# Antibody Fv mutations against a MoaD/ThiS family protein

The target is a MoaD/ThiS family protein from Methanomicrobiaceae.

Target sequence (residues cited without a prefix): MVSIEITVFARFKETFGGLRKLEISEDKCRDFSVKDALLKLCSETEGGYEVLFDSDEEILDSVLLMHNKKRISAGDADDIIIQDGDGIVLYPPVSGG

Starting Fv (heavy chain H: and light chain L:, each numbered sequentially): VH: QVQLKQSDAELVKPGASVKISCKASGYNISKRSMHWVKQKPEQGLDWIGYIHENIDLIKYNEKFKDKVTLTADKSSSTASMHLNSLTSEDSAVYFCKRGGKNTAYWGQGTTLTVSS VL: DILMTQSHKFMSTSVGDRVSITCKASQDVGYMLAWYQQKPGRSPKVLIYSVSSRATGVPDRFTGSGSGTDFTLTISNVQSEDLTDYFCQQSSGNSWTFGVGTKLELK

Computed backbone of the complex, before any changes:
Amino acid sequence: MVSIEITVFARFKETFGGLRKLEISEDKCRDFSVKDALLKLCSETEGGYEVLFDSDEEILDSVLLMHNKKRISAGDADDIIIQDGDGIVLYPPVSGG
Amino acid sequence: QVQLKQSDAELVKPGASVKISCKASGYNISKRSMHWVKQKPEQGLDWIGYIHENIDLIKYNEKFKDKVTLTADKSSSTASMHLNSLTSEDSAVYFCKRGGKNTAYWGQGTTLTVSS
Amino acid sequence: DILMTQSHKFMSTSVGDRVSITCKASQDVGYMLAWYQQKPGRSPKVLIYSVSSRATGVPDRFTGSGSGTDFTLTISNVQSEDLTDYFCQQSSGNSWTFGVGTKLELK
């Protein structure tokens, strides 16, 4: 099994709680992306899709994503393949400013 | 540019099995859910289930779980629905539909006729 | 399973009228409610999702409302192309279910 951690901040805690752990089979790890991890998290969490994904199953551009302490774009999340022990961090959008 | 093309109409005998396919273009089928829906003439729609291949998620409507097996093959870009032990009650039009609430991408439908 | 009831299988209307199609769920479905249109020989088309959100390209004469168990699709200023079938659908339960549909016909 490949294990990853997803750390959730601010108002996203209301939906997901704080820290979430996901386990995936090694058969899938060659093709399992950061986006896939978020989809799986949402499949296990009532209301999760609505806060992370638009109506067409794309990650909302306003979601702030970190992968292993590096900021990534929503558009790049499907190109980044998860490794055992990886960390993902979710922040909601920063208020207007 | 997203298109779903379903296999041709089928005429089969009771007791047989059939595979209805849905070939996707314009996106990677492993990265989105694919739903299947049954419609008998003059009746409403019955949701059969969906498959999201990459996250290993397959969900069946309980009344179809012993009738239907859903698969998806990334290399051929094809989702398939296998129906077993066919009876006249299985005669219907079957649709594939890519997941999504706003943008509806539906196949054209496949008519299945089960006749002795 | 959550039963979705559309009390009228047929409704008569005239072009230019306002018509409301109702849908009742056997238990609370939250915001997990959609409306579909289907023309003869065609695939279904989503009109409304999440109770009141209009799908892309759908005219604003189509509006969705309701909450919990009672939902309404309202068509203002009915056009001739609107004289077809409409289905509600819930996605809250273990199995997603549809109403049997309401056909709008010319009076």

All structures and binding outcomes here are computer predictions, not measurements.

## Round 1: H:Lys31Glu

With H:Lys31Glu in CDR-H1, predicted binding is far weaker than for the starting design. The lysine forms salt bridges with target Asp36 and Asp78 and also packs against Asp78. The variant has no reliable docked position, but glutamate would put a negative charge beside two carboxylates, probably turning attraction into repulsion. The starting design remains the running best.

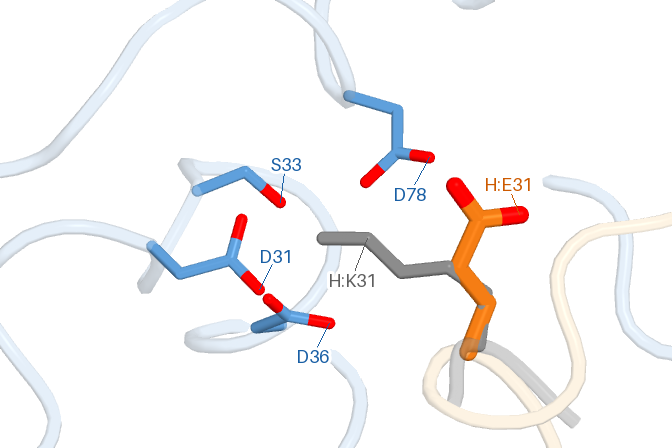
H:Lys31Glu overlaid on the earlier pose near target Asp36 and Asp78, with the old side chain gray, the new one orange and target residues blue. Here and below, any dashes link polar atoms that lie close in one sampled model; the description keeps to bonds found in a majority of the models.

## Round 2: H:Ser33Asn and H:Ile55Trp

H:Ser33Asn in CDR-H1, together with H:Ile55Trp in CDR-H2, scores far below the running best. The serine hydrogen-bonds to target Glu57 through both backbone and side chain, while the isoleucine rests against Phe32, Asp36, Leu39 and Lys40. Tryptophan may be too bulky for that site, although the pose is uncertain and the loss cannot be assigned to either mutation. Both are dropped.

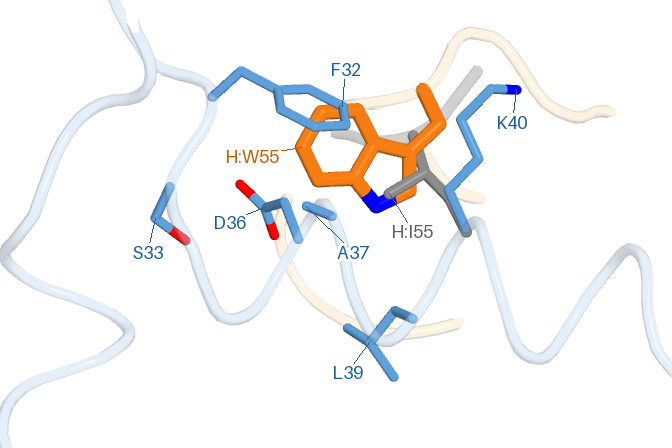
H:Ile55Trp overlaid on the earlier pose, with target Phe32, Asp36, Leu39 and Lys40.

## Round 3: H:Arg32Asn and H:Ile55Tyr

The predicted effect of H:Arg32Asn with H:Ile55Tyr is strongly negative. The CDR-H1 arginine lies near the like charge of target Lys35, but it makes a salt bridge with Glu58 and a hydrogen bond to the Asp56 backbone. Short, neutral asparagine cannot supply that bridge, and tyrosine may crowd the isoleucine's site. No dependable pose emerges to separate these explanations, and neither mutation is kept.

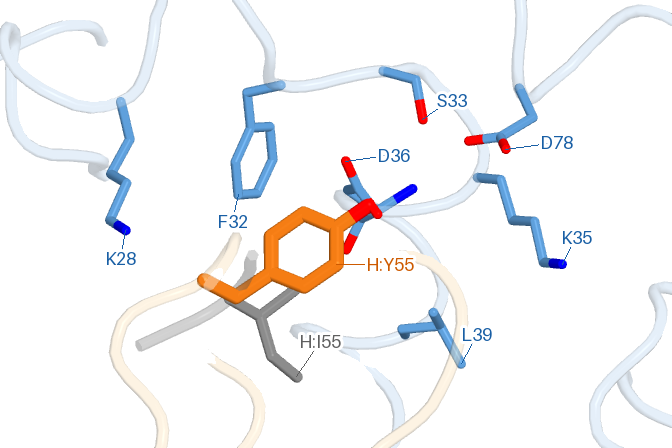
H:Ile55Tyr overlaid on the earlier pose, with target Phe32, Lys35, Asp36 and Leu39.

## Round 4: H:Arg32Lys and H:Asn54Tyr

Combining H:Arg32Lys with H:Asn54Tyr gives weaker predicted binding. Lysine retains the charge that pairs with target Glu58, but has less reach and fewer hydrogen-bond donors than arginine. In CDR-H2, the asparagine hydrogen-bonds to target Asp36 and the Asp31 backbone, where a large ring may fit poorly. The variant's placement is uncertain, so either change could be responsible. The running best stands.

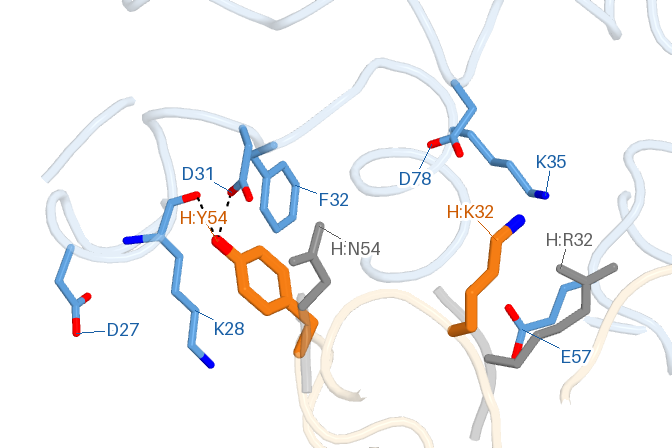
H:Asn54Tyr and H:Arg32Lys, with target Lys28, Asp31, Phe32, Lys35 and Glu57.

## Round 5: H:Asp56Ala

H:Asp56Ala in CDR-H2 scores below the running best. The aspartate packs against target Lys28 and forms a salt bridge with it, whereas alanine makes no lasting contact. Losing this charge pair is the likely cost, and the aspartate is retained.

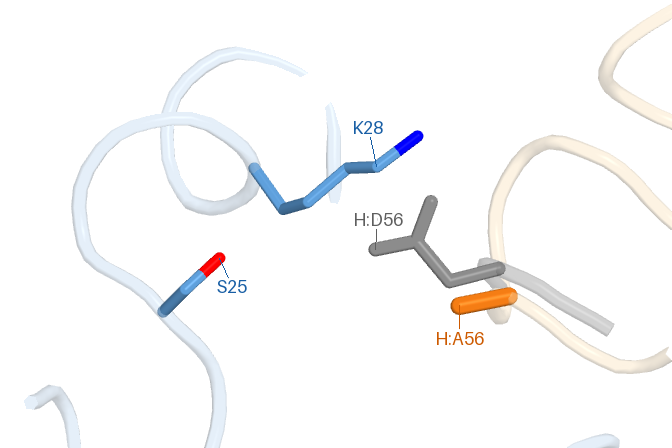
H:Asp56Ala, with target Ser25 and Lys28.

## Round 6: H:Ile55Tyr

Predicted binding is far weaker with H:Ile55Tyr alone. The isoleucine's packing against target Phe32, Asp36, Leu39 and Lys40 gives way to a complex with no well-defined pose. This mutation could therefore account for the round 3 result by itself. Both aromatic replacements have scored poorly, suggesting that this helical surface suits a compact aliphatic side chain. Isoleucine stays.

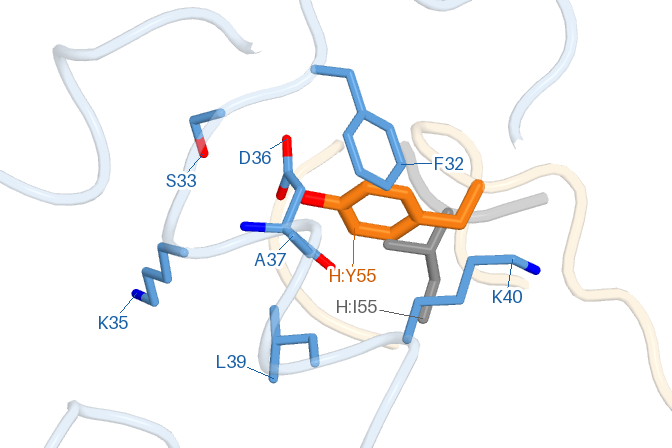
H:Ile55Tyr overlaid on the earlier pose, with target Phe32, Asp36, Leu39 and Lys40.

## Round 7: H:Ser33Phe

H:Ser33Phe scores far above the running best. The serine's hydrogen bonds to target Glu57 are replaced by ring packing against Tyr49 and Glu57. Elsewhere, H:Asn102 gains a hydrogen bond to target Asp56, while H:Glu53 and H:Asp56 lose their salt bridges with Lys28.

The ring probably fills space that serine leaves empty, burying enough nonpolar surface to outweigh the lost polar contacts. This variant becomes the running best.

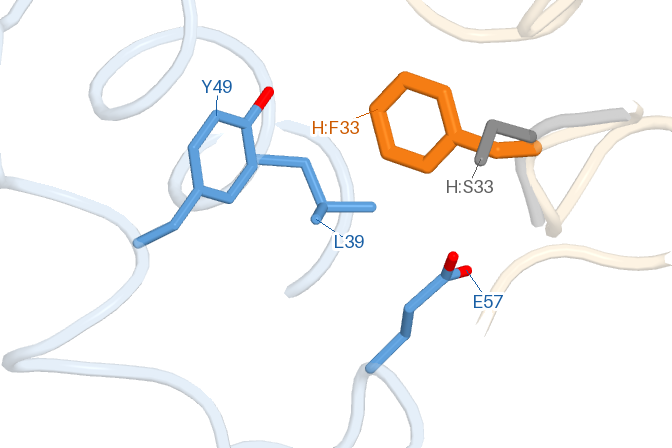
H:Ser33Phe, with target Leu39, Tyr49 and Glu57.

## Round 8: L:Ser92Phe

For L:Ser92Phe in CDR-L3, the predicted effect is negative. Neither residue holds a steady contact with the target, and H:Asp56 actually regains its salt bridge with Lys28. The contacts do not explain the decline, and the mutation is set aside.

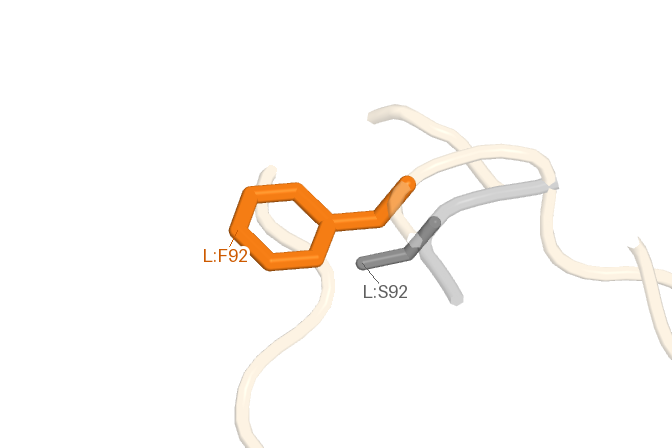
L:Ser92Phe, with no target residue close enough to be drawn.

## Round 9: H:Gly99His

H:Gly99His in CDR-H3 weakens predicted binding. Glycine only grazes target Glu57, whereas histidine packs against it, and L:Met32 gains contact with target Tyr49. However, H:Lys101 loses its backbone hydrogen bond and packing with Ser55, and H:Asn102 loses its bond to Asp56. The added side chain seems to disturb how CDR-H3 lies along the target loop. Glycine is kept.

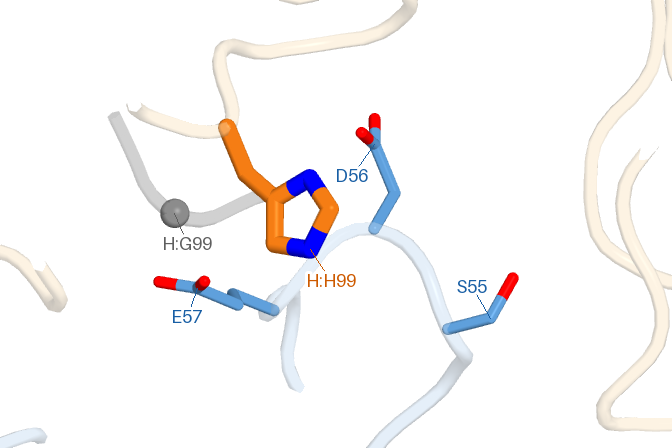
H:Gly99His with target Ser55, Asp56 and Glu57, the old binder overlaid on the new pose.

## Round 10: L:Val51Ile and L:Trp96Tyr

L:Val51Ile in CDR-L2 and L:Trp96Tyr in CDR-L3 leave predicted binding essentially unchanged. Neither position touches the target consistently, before or after. Both mutations also preserve side-chain character, aliphatic and aromatic respectively, which fits a neutral result. They are not carried forward.

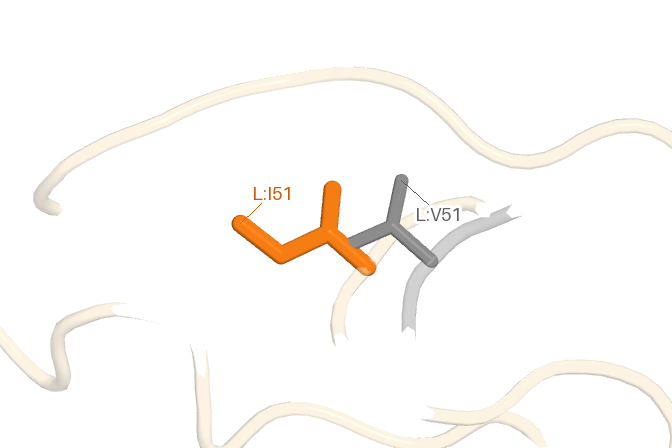
L:Val51Ile, with no target residue near enough to be shown.

## Round 11: H:Glu53Ile and H:Asn54Leu

Predicted binding is stronger with H:Glu53Ile and H:Asn54Leu in CDR-H2. H:Ile53 keeps the backbone hydrogen bond to target Lys28, and the glutamate it replaces had already lost its salt bridge. H:Leu54 exchanges hydrogen bonds to Asp31 and Asp36 for packing against Lys28, Asp31, Phe32 and Asp36.

Nearby, H:Phe33 gains packing with target Leu39, H:Leu57 packs against Ser43, and H:His35 hydrogen-bonds to Glu57. In exchange, H:Lys31 stops packing against Asp78, H:His52 leaves Leu39, and H:Arg32 loses its bond to the Asp56 backbone.

Leucine plausibly helps by covering target Phe32 and the nonpolar parts of its charged neighbours, though the two mutations share the credit. Both enter the running best.

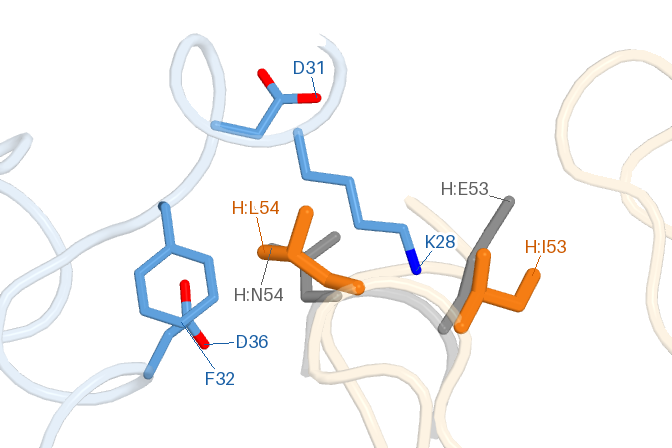
H:Asn54Leu and H:Glu53Ile, with target Lys28, Asp31, Phe32 and Asp36.

## Round 12: H:Gly99His and L:Tyr31His

Pairing H:Gly99His with L:Tyr31His in CDR-L1 scores below the running best. The tyrosine only brushes target Ser55, while L:His31 hydrogen-bonds to the Phe53 backbone and packs against Asp54 and Leu60. H:His99 again packs against Glu57.

These additions come with the loss of backbone hydrogen bonds from H:Lys101 to Glu58 and from L:Gly93 to Glu50, and of L:Asn94 packing against Tyr49. The pattern resembles round 9, making H:His99 the likelier cause. Neither mutation is adopted.

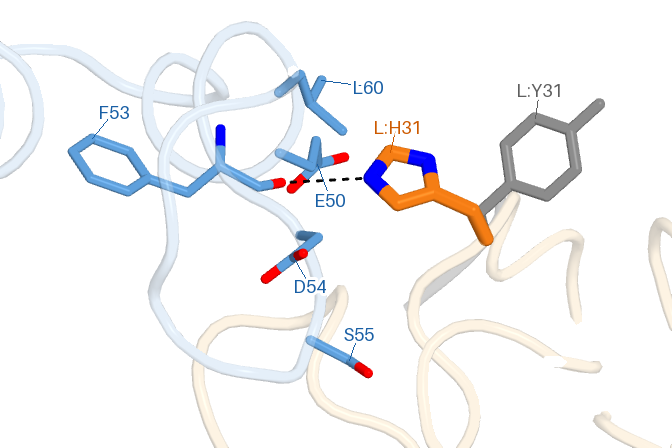
L:Tyr31His, with target Glu50, Phe53, Asp54, Ser55 and Leu60.

## Round 13: L:Tyr31His and L:Ser92Phe

L:Tyr31His with L:Ser92Phe scores about level with the running best. L:His31 hydrogen-bonds to the backbones of target Glu50 and Phe53 and packs against Asp54 and Leu60. L:Ser92, which hydrogen-bonds to Glu50 in the running best, becomes a ring that packs against it. A gain at one position may offset a loss at the other, or both may matter little. The running best is unchanged.

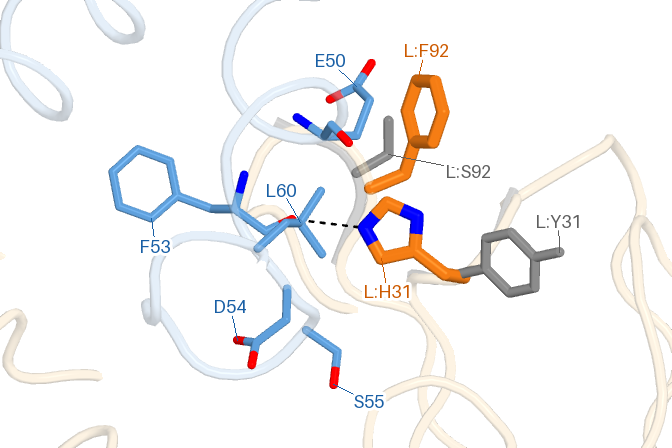
L:Tyr31His and L:Ser92Phe, with target Glu50, Phe53, Asp54 and Leu60.

## Round 14: H:Leu54Asn and L:Ser92Phe

The reversion H:Leu54Asn, made alongside L:Ser92Phe, has a negative predicted effect. Asparagine restores hydrogen bonds to target Asp31 and Asp36 but gives up packing against Lys28, Asp31 and Phe32. L:Phe92 loses the serine's bond to Glu50 and finds no stable replacement.

H:His52 regains contact with target Leu39, but three other contacts disappear: H:Lys31 with Ser33, H:Lys101 with Glu58, and L:Met32 with Tyr49. The result fits a preference for H:Leu54 without establishing it, since L:Ser92Phe alone was unfavorable in round 8. Both mutations are discarded.

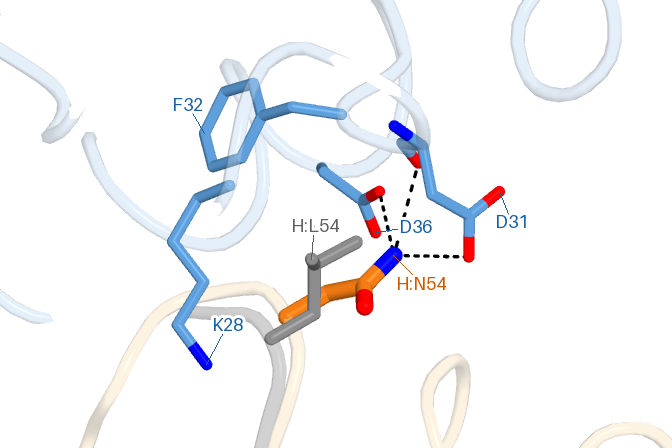
H:Leu54Asn, with target Lys28, Asp31, Phe32 and Asp36.

## Round 15: H:Gly99His

Introduced alone into the current running best, H:Gly99His makes predicted binding far weaker. Histidine packs against target Glu57, and H:Ile55 gains a backbone hydrogen bond to Lys40. Three hydrogen bonds involving backbone atoms are lost: H:Lys101 to Glu58, L:Ser50 to Ser55, and L:Gly93 to Glu50.

Losses across both chains suggest that the larger residue shifts how the Fv sits on the target. The milder drop in round 12 hints that L:His31 partly compensated there. Glycine remains.

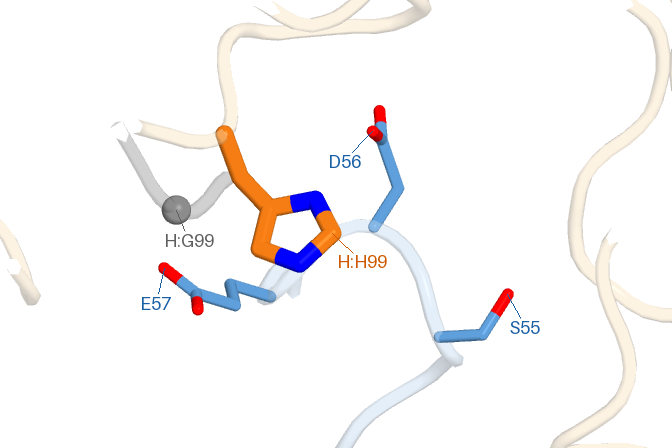
H:Gly99His, with target Ser55, Asp56 and Glu57.

## Round 16: H:Leu57Val and H:Gly99His

H:Leu57Val in CDR-H2, combined with H:Gly99His, scores below the running best. Valine preserves the packing against target Ser43, and histidine both packs against Glu57 and hydrogen-bonds to the Ser55 backbone. H:Phe33 gains contact with Tyr49, while H:Ile55 and H:Gly100 gain backbone hydrogen bonds to Lys40 and Asp56, respectively.

Hydrogen bonds from H:His35 to Glu57, H:Lys101 to Glu58, and L:Ser50 to Ser55 are lost. The drop is smaller than with histidine alone, so valine may ease the disturbance, but neither mutation is kept.

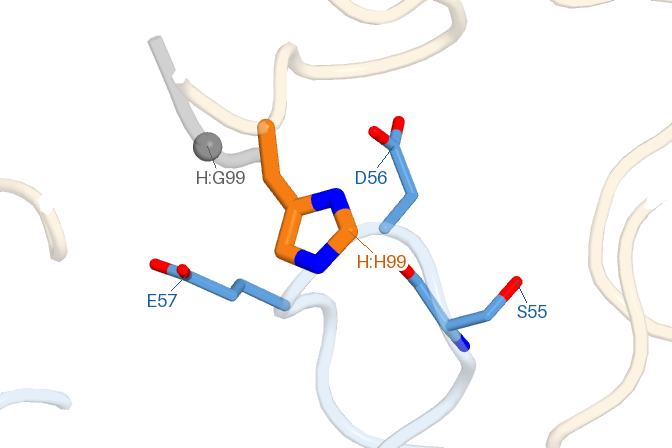
H:Gly99His, with target Ser55, Asp56 and Glu57 drawn alongside.

## Final design

The best design overall comes from round 11 and carries H:Ser33Phe, H:Glu53Ile and H:Asn54Leu. Its predicted binding is far stronger than that of the starting Fv, and its interface is modelled with confidence.

Final sequences: VH: QVQLKQSDAELVKPGASVKISCKASGYNISKRFMHWVKQKPEQGLDWIGYIHILIDLIKYNEKFKDKVTLTADKSSSTASMHLNSLTSEDSAVYFCKRGGKNTAYWGQGTTLTVSS VL: DILMTQSHKFMSTSVGDRVSITCKASQDVGYMLAWYQQKPGRSPKVLIYSVSSRATGVPDRFTGSGSGTDFTLTISNVQSEDLTDYFCQQSSGNSWTFGVGTKLELK

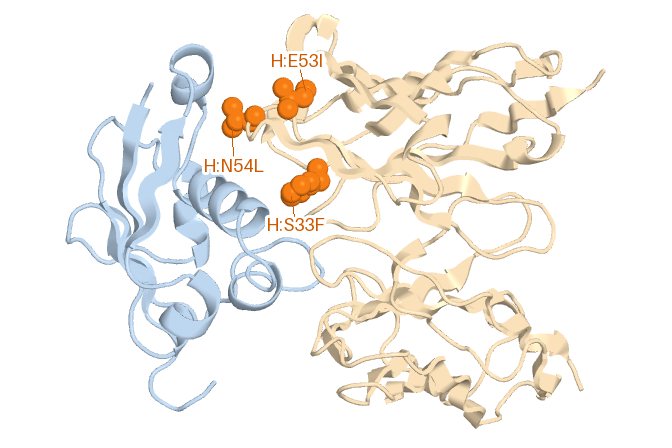
The whole final complex, with the target pale blue, the binder pale orange and side chains that differ from the start as orange spheres.

## What the predictions favor against this target

The predictions favor nonpolar packing around target Phe32, Leu39 and Tyr49. An aromatic ring at H:33 gives the largest improvement and, in the final design, rests against Leu39 and Glu57. Aliphatic H:Leu54 and H:Ile55 cover Phe32 and the adjoining helical surface, although the benefit of H:Leu54 is seen together with H:Ile53.

Complementary charges surround this patch. H:Lys31 pairs with target Asp36 and Asp78, and H:Asp56 with Lys28, and single mutations support keeping both. H:Arg32 with Glu58 and H:Lys74 with Asp31 add salt bridges that were not tested individually.

The acidic target loop from Asp54 to Glu58 appears to favor a close backbone approach, with glycine at H:99 and hydrogen bonds from H:Gly100 and H:Lys101. H:His35, L:Ser50 and L:Asn94 add polar contacts to this loop, while L:Ser92 and L:Gly93 engage nearby Glu50.

The changes to avoid are a negative charge at H:31, loss of the acid at H:56, large aromatics at H:55, and histidine at H:99. Phenylalanine at L:92 and conservative changes away from the target bring no predicted gain. An added contact is most promising when it leaves the surrounding backbone hydrogen bonds intact.